The target is 7,8-dihydroneopterin aldolase, an enzyme of folate biosynthesis, from Gammaproteobacteria.

Target sequence: MDKLQIAGLRVSAVIGVHAWERQLRQPLLIDLSLEMDATAAAASDQIDDALDYGAVARRVTELIETSSFQLIETLAESIASTVLDEFAPASITVKIDKPGAVPRAQGVSIEIKRS

The starting design is an 85-residue minibinder: GLEELRRFLKSERAREIFERVMKYLGITDPDEQREALEEAVKFAELVVPYQDDSISPETLFVFAVFKAAGEEDKIDPEIARKIPQ

Predicted structure:
């Protein structure tokens, strides 16, 4: 199974459990890995035969920007289910990094895989 | 934006706010205060580019200082009113 990866997608969100976090937007870094079969696109060289990674990135960006979840786990699950439902890859791995979430750490991240 | 935040961070007002929050939280160790300030500045600068004009640099800095001190649960919507000007 081939993999299509979107790395380092930077999106802002309202995210977090604390009341102050409801009042501001925080940057998140998103990595997506989609298992799929690239054979048809490679054979035809036609965009219509490819998994449209631009559309995936735009949809995930919109979902994150309009969300207000408390937990990055919940956001990751929402991204995974949305991409599976609308783009039908064989599987998706979602990694969300929340920089600055813990003082002295570079950030906190969650990685999930769904199929 | 970031320029406005940096101008605020150089101000006497920012110093006064930081000192009042440290006193409010009972944080007296100079190294702990320095680390909290450094982390607060880092966080405020990280997030300010993603805000619209609805949050002031002062309010953002207050949030960042409490967060850096590990006291996010003590932030009160009225906290700026309680800190002397």
């Amino acid at each position: 199974m081939d993999k299509l990866q979107i790395a380092g997608l930077r999106v802002s969100a309202v995210i977090g459990v604390h009341a102050w976090e409801r009042q501001l937007r925080q940057p998140l870094l998103i990595d997506l890995s989609l298992e799929m079969d690239a054979t048809a696109a490679a054979a035809s060289d036609q965009i219509d035969d490819a998994l449209d990674y631009g559309a995936v990135a735009r949809r995930v960006t919109e979902l994150i920007e309009t969300s207000s979840f408390q937990l990055i786990e919940t956001l990751a699950e929402s991204i995974a289910s949305t991409v599976l439902d609308e783009f039908a890859p064989a599987s998706i791995t979602v990694k969300i990094d929340k920089p600055g979430a813990v003082p002295r750490a570079q950030g906190v991240s969650i990685e999930i895989k769904r199929s | 934006g970031l320029e406005e935040l940096r101008r605020f961070l150089k101000s006497e007002r920012a110093r006064e706010i930081f000192e009042r929050v440290m006193k409010y939280l009972g944080i007296t160790d100079p190294d702990e205060q320095r680390e909290a300030l450094e982390e607060a500045v880092k966080f405020a600068e990280l997030v300010v580019p993603y805000q619209d004009d609805s949050i002031s640099p002062e309010t953002l800095f207050v949030f960042a200082v409490f967060k850096a001190a590990g006291e996010e649960d003590k932030i009160d919507p009225e906290i700026a009113r309680k800190i002397p000007q």

The site spans two stretches of the target. One runs from strand residues R10 and S12, through H18 and a short helix bearing A19, W20 and Q23, to L24, R25, Q26 and P27. The other, mostly loop, runs from P99 to R104.

All structures and binding outcomes here are predicted, not measured. Each variant makes substitutions in the best design so far and is compared with it, and only improvements are carried forward.

## Variant 1: D73E

Binder loop residue D73 hydrogen-bonds to target H18. What happens when D73E lengthens the acid by one carbon?

Result: Predicted binding is about the same. E73 only grazes H18, which suggests that the hydrogen bond contributes little in the starting design.

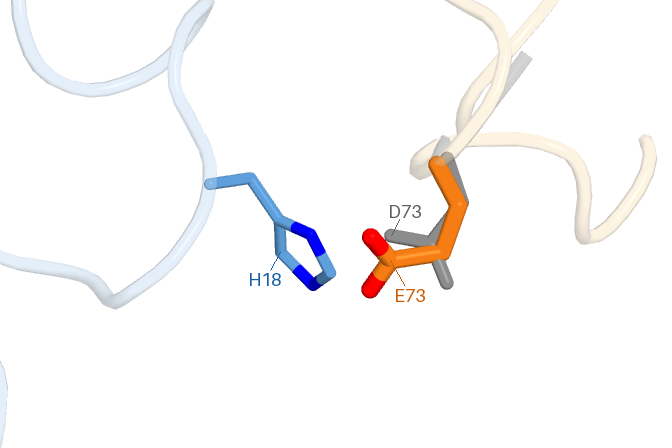
D73E beside target H18, with the old side chain in gray, the new one in orange and the target in blue. Here and below, any dashes link polar atoms that lie close in one sampled model; the text counts only contacts that most of the models share.

## Variant 2: Y50T

Y50, in binder helix 3, rests against target S12 and P27. How does the smaller side chain of Y50T fare?

Result: Predicted binding is far weaker. T50 still reaches both residues, and also contacts target R25 and hydrogen-bonds to its backbone. These additions apparently cannot replace the broad surface that an aromatic ring offers a proline.

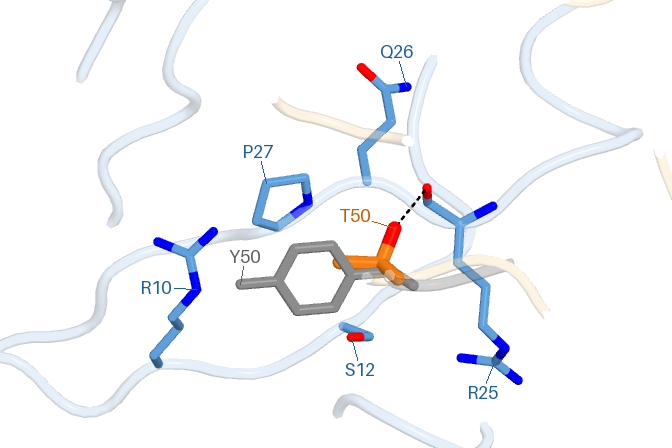
Y50T with target S12, R25 and P27.

## Variant 3: P84V

P84, in helix 5 near the binder's end, makes no lasting contact with the target. Does P84V matter?

Result: Predicted binding is stronger, and P84V is carried forward. V84 has no lasting contact either, but binder K67 now touches target A101, and binder P77 meets target Q23. Replacing the rigid proline may let this end of the binder settle differently, though no direct contact explains the gain.

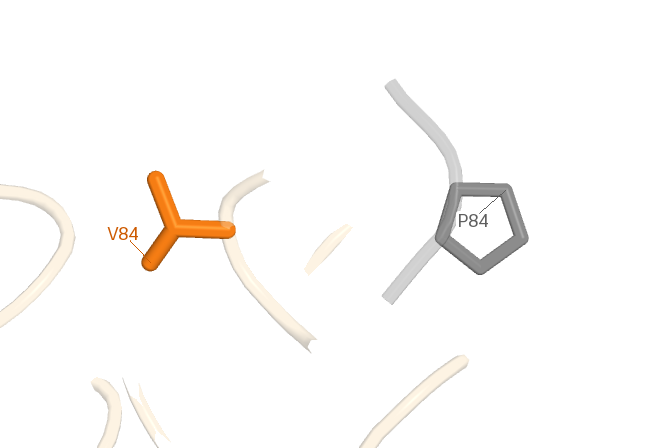
P84V, with the old binder laid onto the new pose and no target residue near enough to draw.

## Variant 4: L46V and D76F

L46, in binder helix 3, lies against target P27 and P99, while binder loop residue D76 just brushes target A19. What do L46V and D76F do together?

Result: The pair weakens predicted binding. F76 settles against A19, but V46 keeps only P27. Losing P99 is a plausible cause, although this variant alone cannot separate the substitutions.

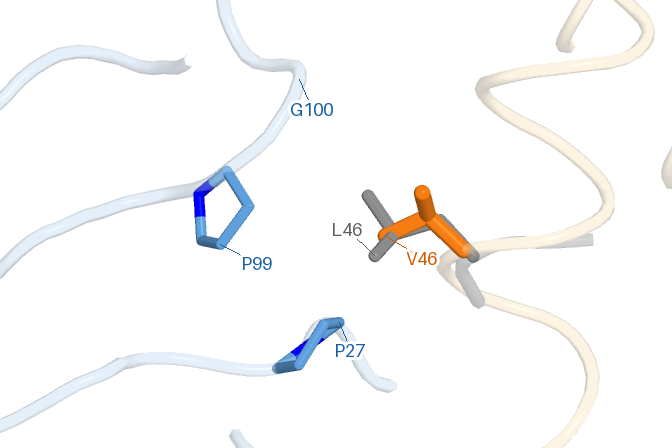
L46V with target P27, P99 and G100.

## Variant 5: E72D

Binder loop residue E72 touches target H18 and W20, hydrogen-bonds to W20 and sits near the like charge of target E21. What follows from shortening it with E72D?

Result: There is little change in predicted binding. D72 touches both rings, hydrogen-bonds to H18 instead and is no longer close to E21. The trade appears to be an even one.

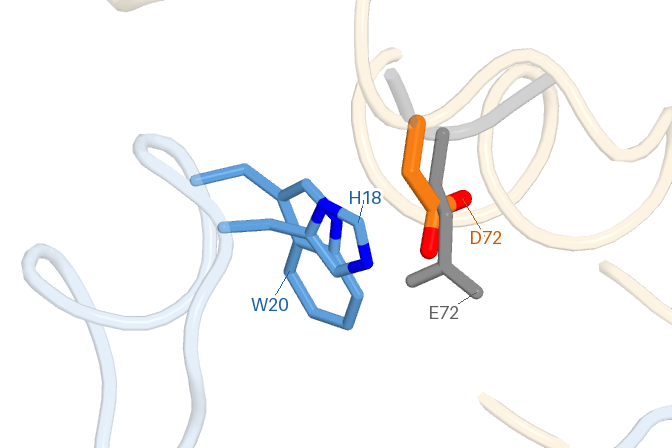
E72D with target H18 and W20.

## Variant 6: K67H

K67, in binder helix 4, contacts target W20 and A101 and hydrogen-bonds to the backbone of G100 and A101. How does K67H compare?

Result: Predicted binding strengthens, so K67H joins P84V. H67 keeps W20 and the G100 bond, and exchanges A101 for target P103. Binder E72 also moves its hydrogen bond from target W20 to H18. The histidine ring probably suits the nearby tryptophan and proline while still offering the backbone a polar partner.

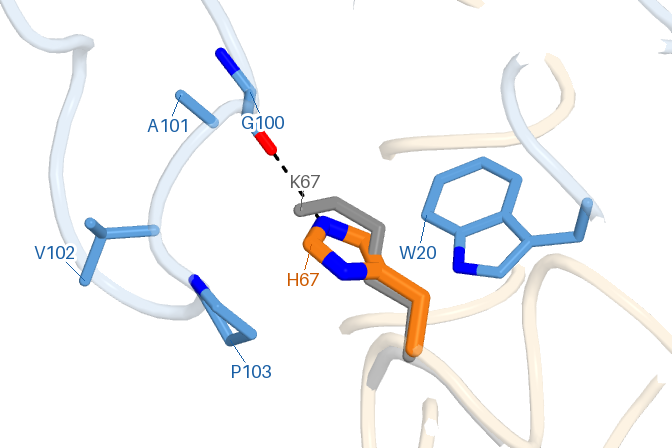
K67H with target W20, G100, A101 and P103.

## Variant 7: V47E

V47, in binder helix 3, sits against target Q26. What is the effect of introducing a charge with V47E?

Result: Predicted binding becomes much weaker. E47 contacts target P27 instead, and binder D73 gains a hydrogen bond to target H18. The likely cost is that a carboxylate must shed water beside a nonpolar proline without forming a salt bridge.

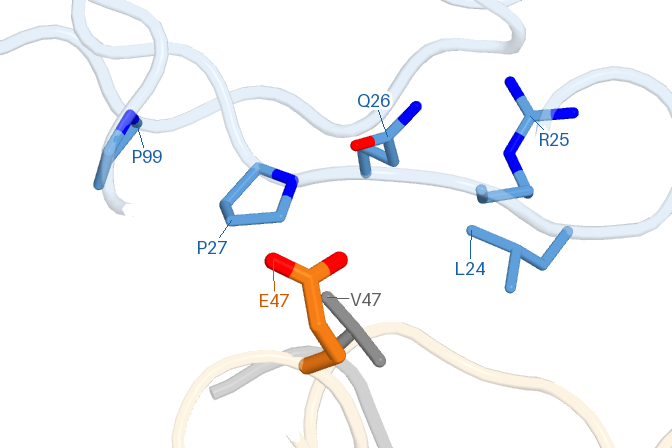
V47E with target L24, Q26, P27 and P99.

## Variant 8: F43E

F43, also in binder helix 3, leans on target W20 and G100. What happens when F43E exchanges the ring for an acid?

Result: This variant has far weaker predicted binding. E43 merely skims target P103. Binder H67 shifts its backbone bond from target G100 to A101, while binder E72 and D73 gain hydrogen bonds to target W20 and H18, respectively. A charge in this largely nonpolar spot may matter more than the missing ring.

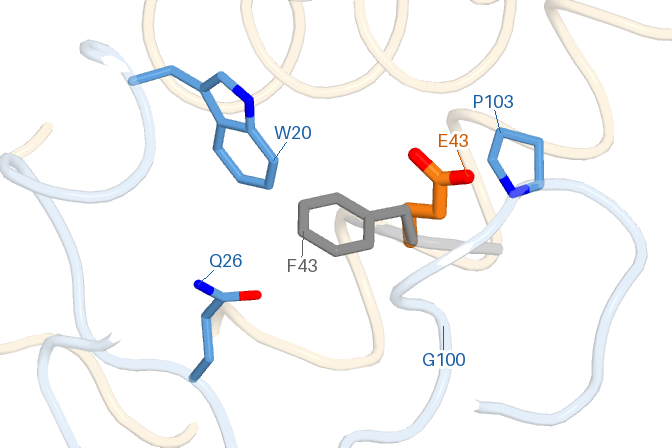
F43E with target W20, Q26, G100 and P103.

## Variant 9: F63Y

F63, in binder helix 4, presses against target W20 and Q23. Does adding a hydroxyl through F63Y make a difference?

Result: Predicted binding holds steady. Y63 keeps the same partners, so the shared aromatic ring seems to do the work.

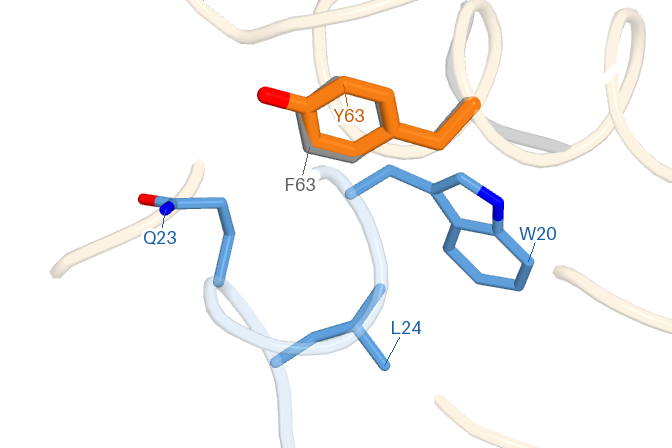
F63Y with target W20, Q23 and L24.

## Variant 10: I75A

Binder loop residue I75 also touches target W20. What comes of trimming it with I75A?

Result: Predicted binding is essentially unchanged. A75 still reaches W20, although binder E72 loses its hydrogen bond to target H18. The extra bulk of isoleucine appears dispensable.

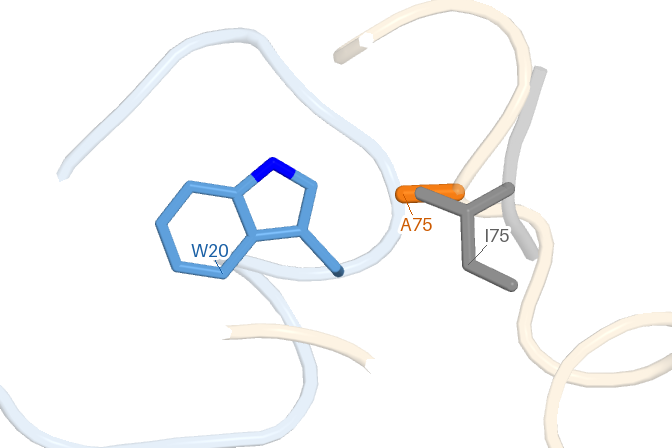
I75A beside target W20.

## Variant 11: E35Q

E35, in binder helix 3, lies against target R104 and forms a salt bridge with it. How does the uncharged E35Q fare?

Result: The variant is about level in predicted binding. Q35 stays against R104 without the salt bridge, and binder H67 gains contact with target A101. Competition from water may leave this charge pair with little net value.

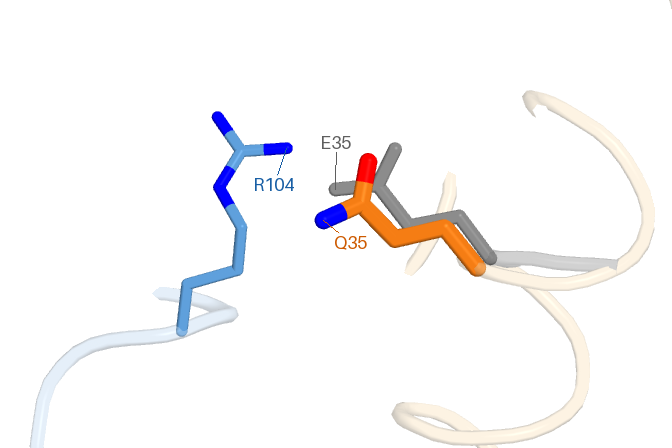
E35Q beside target R104.

## Variant 12: E12P

E12, in binder helix 2, has no persistent target contact. What does a proline do here, in E12P?

Result: Predicted binding stays much as it was. Binder P12 likewise has no regular partner, and binder E72 loses its hydrogen bond to target H18. Proline often disrupts helices, but this position seems to tolerate it.

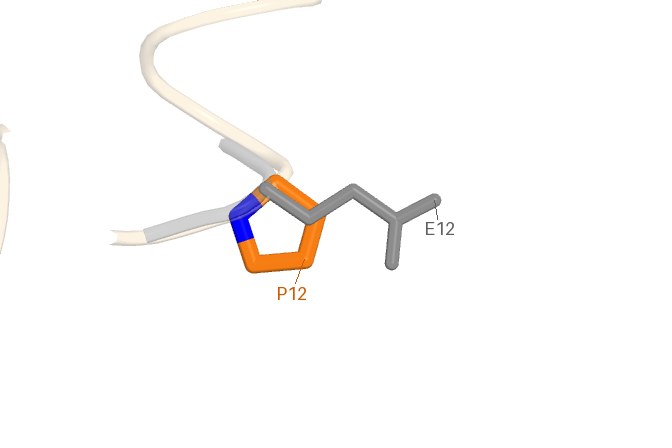
E12P, with no target residue near enough to draw.

## Variant 13: F43T and E72S

Binder F43 contacts target W20 and G100, while binder E72 touches target H18 and W20 and hydrogen-bonds to H18. What if F43T and E72S shrink both?

Result: Predicted binding is comparable. T43 makes no lasting target contact, S72 touches H18 and hydrogen-bonds to W20, and binder D73 picks up a bond to H18. This suggests that charge was the main problem with F43E, though E72S could be masking a cost of F43T.

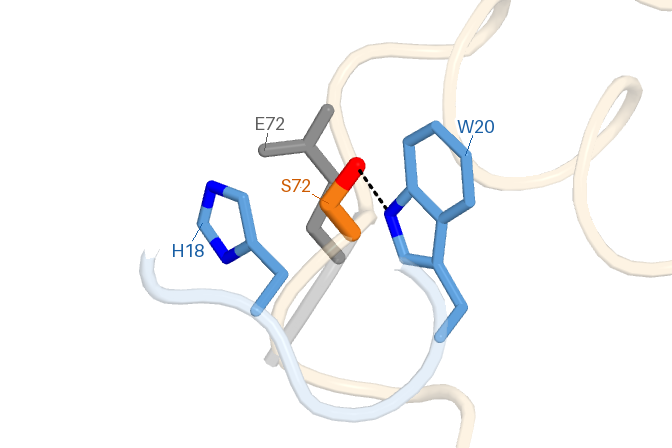
E72S with target H18 and W20.

## Variant 14: L46V

Binder L46 bridges target P27 and P99. What does L46V do without D76F?

Result: Predicted binding is again weaker. V46 retains P27 and loses P99, so this substitution could account for the decline in variant 4. Valine is nonpolar too, but is probably too short to span both prolines.

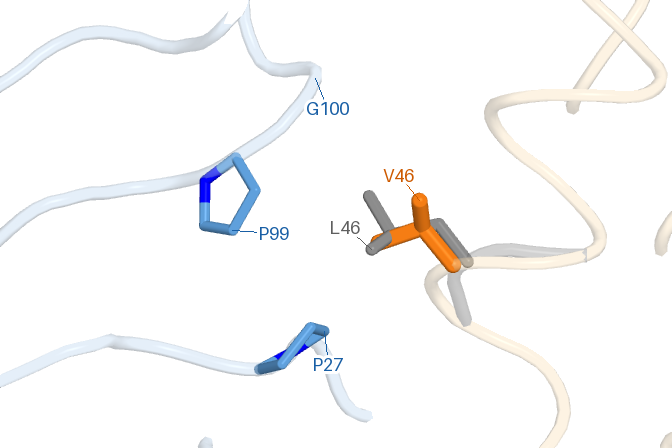
L46V with target P27, P99 and G100.

## Variant 15: K10A and I75A

K10, in binder helix 1, has no regular target partner, whereas binder I75 rests on target W20. How do K10A and I75A fare together?

Result: The pair leaves predicted binding about where it was. Binder A10 finds no partner and A75 still meets W20, consistent with neither long side chain being needed.

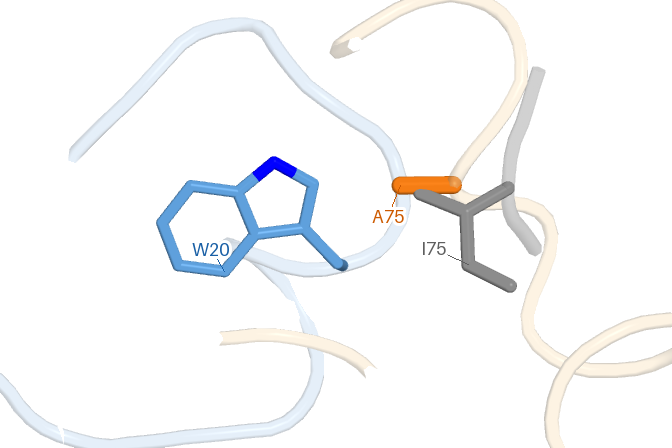
I75A beside target W20.

## Variant 16: H67M and E72Y

Binder H67 contacts target W20 and P103 and hydrogen-bonds to the G100 backbone. Binder E72 touches target H18 and W20 and hydrogen-bonds to H18. What do H67M and E72Y bring?

Result: They make predicted binding far weaker. M67 keeps its nonpolar contacts but loses the backbone bond, while Y72 touches only H18, with no hydrogen bond. Lost polar anchoring, tyrosine's bulk or both could be responsible, and neither substitution can be singled out.

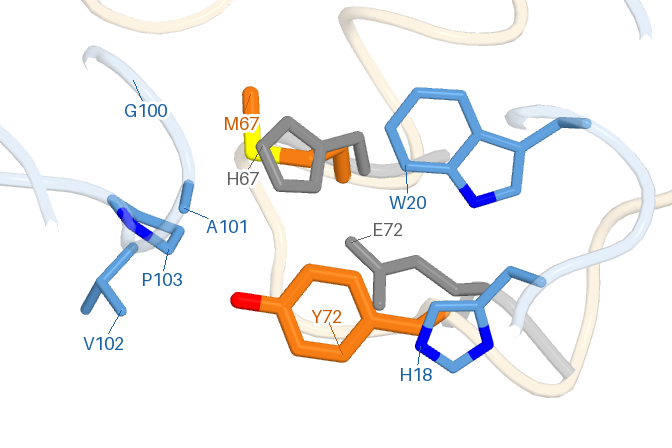
H67M and E72Y with target H18, W20, G100 and P103.

## Variant 17: E72D and D73E

Binder E72 lies against target H18 and W20 and hydrogen-bonds to H18, which binder D73 only brushes. What happens when E72D and D73E swap the two acids?

Result: Predicted binding is stronger, and both substitutions are kept. D72 touches both rings and hydrogen-bonds to W20, while E73 hydrogen-bonds to H18. The swapped lengths seem to give each acid its own partner. Each substitution alone changed little, but those variants preceded K67H, so the background may also contribute.

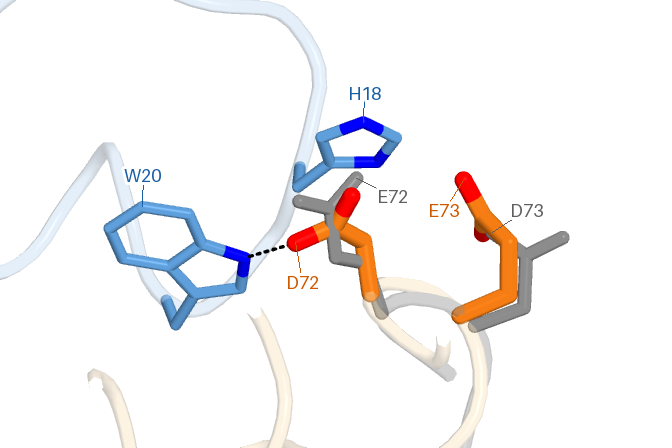
E72D and D73E with target H18 and W20.

## Variant 18: L46A and Y50A

Binder L46 covers target P27 and P99, and binder Y50 covers target S12 and P27. What is the effect of L46A with Y50A?

Result: Much weaker predicted binding follows. A46 scarcely reaches P27, and A50 contacts target R25 instead. Binder V47, Q51 and I55 gain contacts with target P27, R25 and L24, respectively, but these apparently cannot replace the lost bulk. This agrees with the earlier losses from shrinking either position.

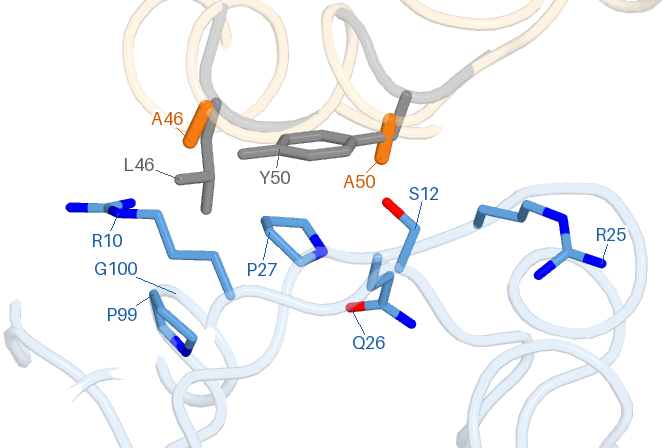
L46A and Y50A with target S12, R25, P27 and P99.

The best design overall is variant 17, which carries K67H, E72D, D73E and P84V: GLEELRRFLKSERAREIFERVMKYLGITDPDEQREALEEAVKFAELVVPYQDDSISPETLFVFAVFHAAGEDEKIDPEIARKIVQ

Its predicted binding is far stronger than that of the starting design, and its interface is modelled with confidence.

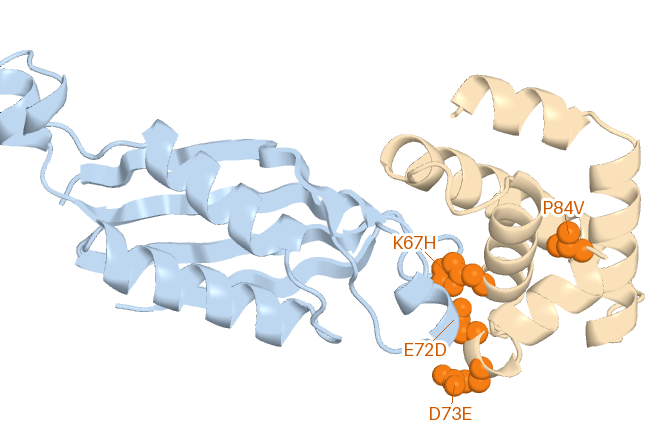
The final complex, with the target in pale blue, the binder in pale orange and the side chains that differ from the start as orange spheres.

Against this target, the predictions favor substantial side chains on binder helix 3: a leucine at 46 to span target P27 and P99, and a tyrosine at 50 over target S12 and P27. Around target W20, they favor a histidine at binder position 67 that also reaches target P103 and bonds to the G100 backbone. Binder D72 and E73 together supply hydrogen bonds to target W20 and H18. Valine is preferred to proline at binder position 84, probably through an indirect effect.

Elsewhere in the binder, the predictions accept phenylalanine or tyrosine at 63, isoleucine or alanine at 75, and glutamate or glutamine at 35. They disfavor glutamate at 43 or 47, smaller side chains at 46 or 50, and methionine at 67 combined with tyrosine at 72.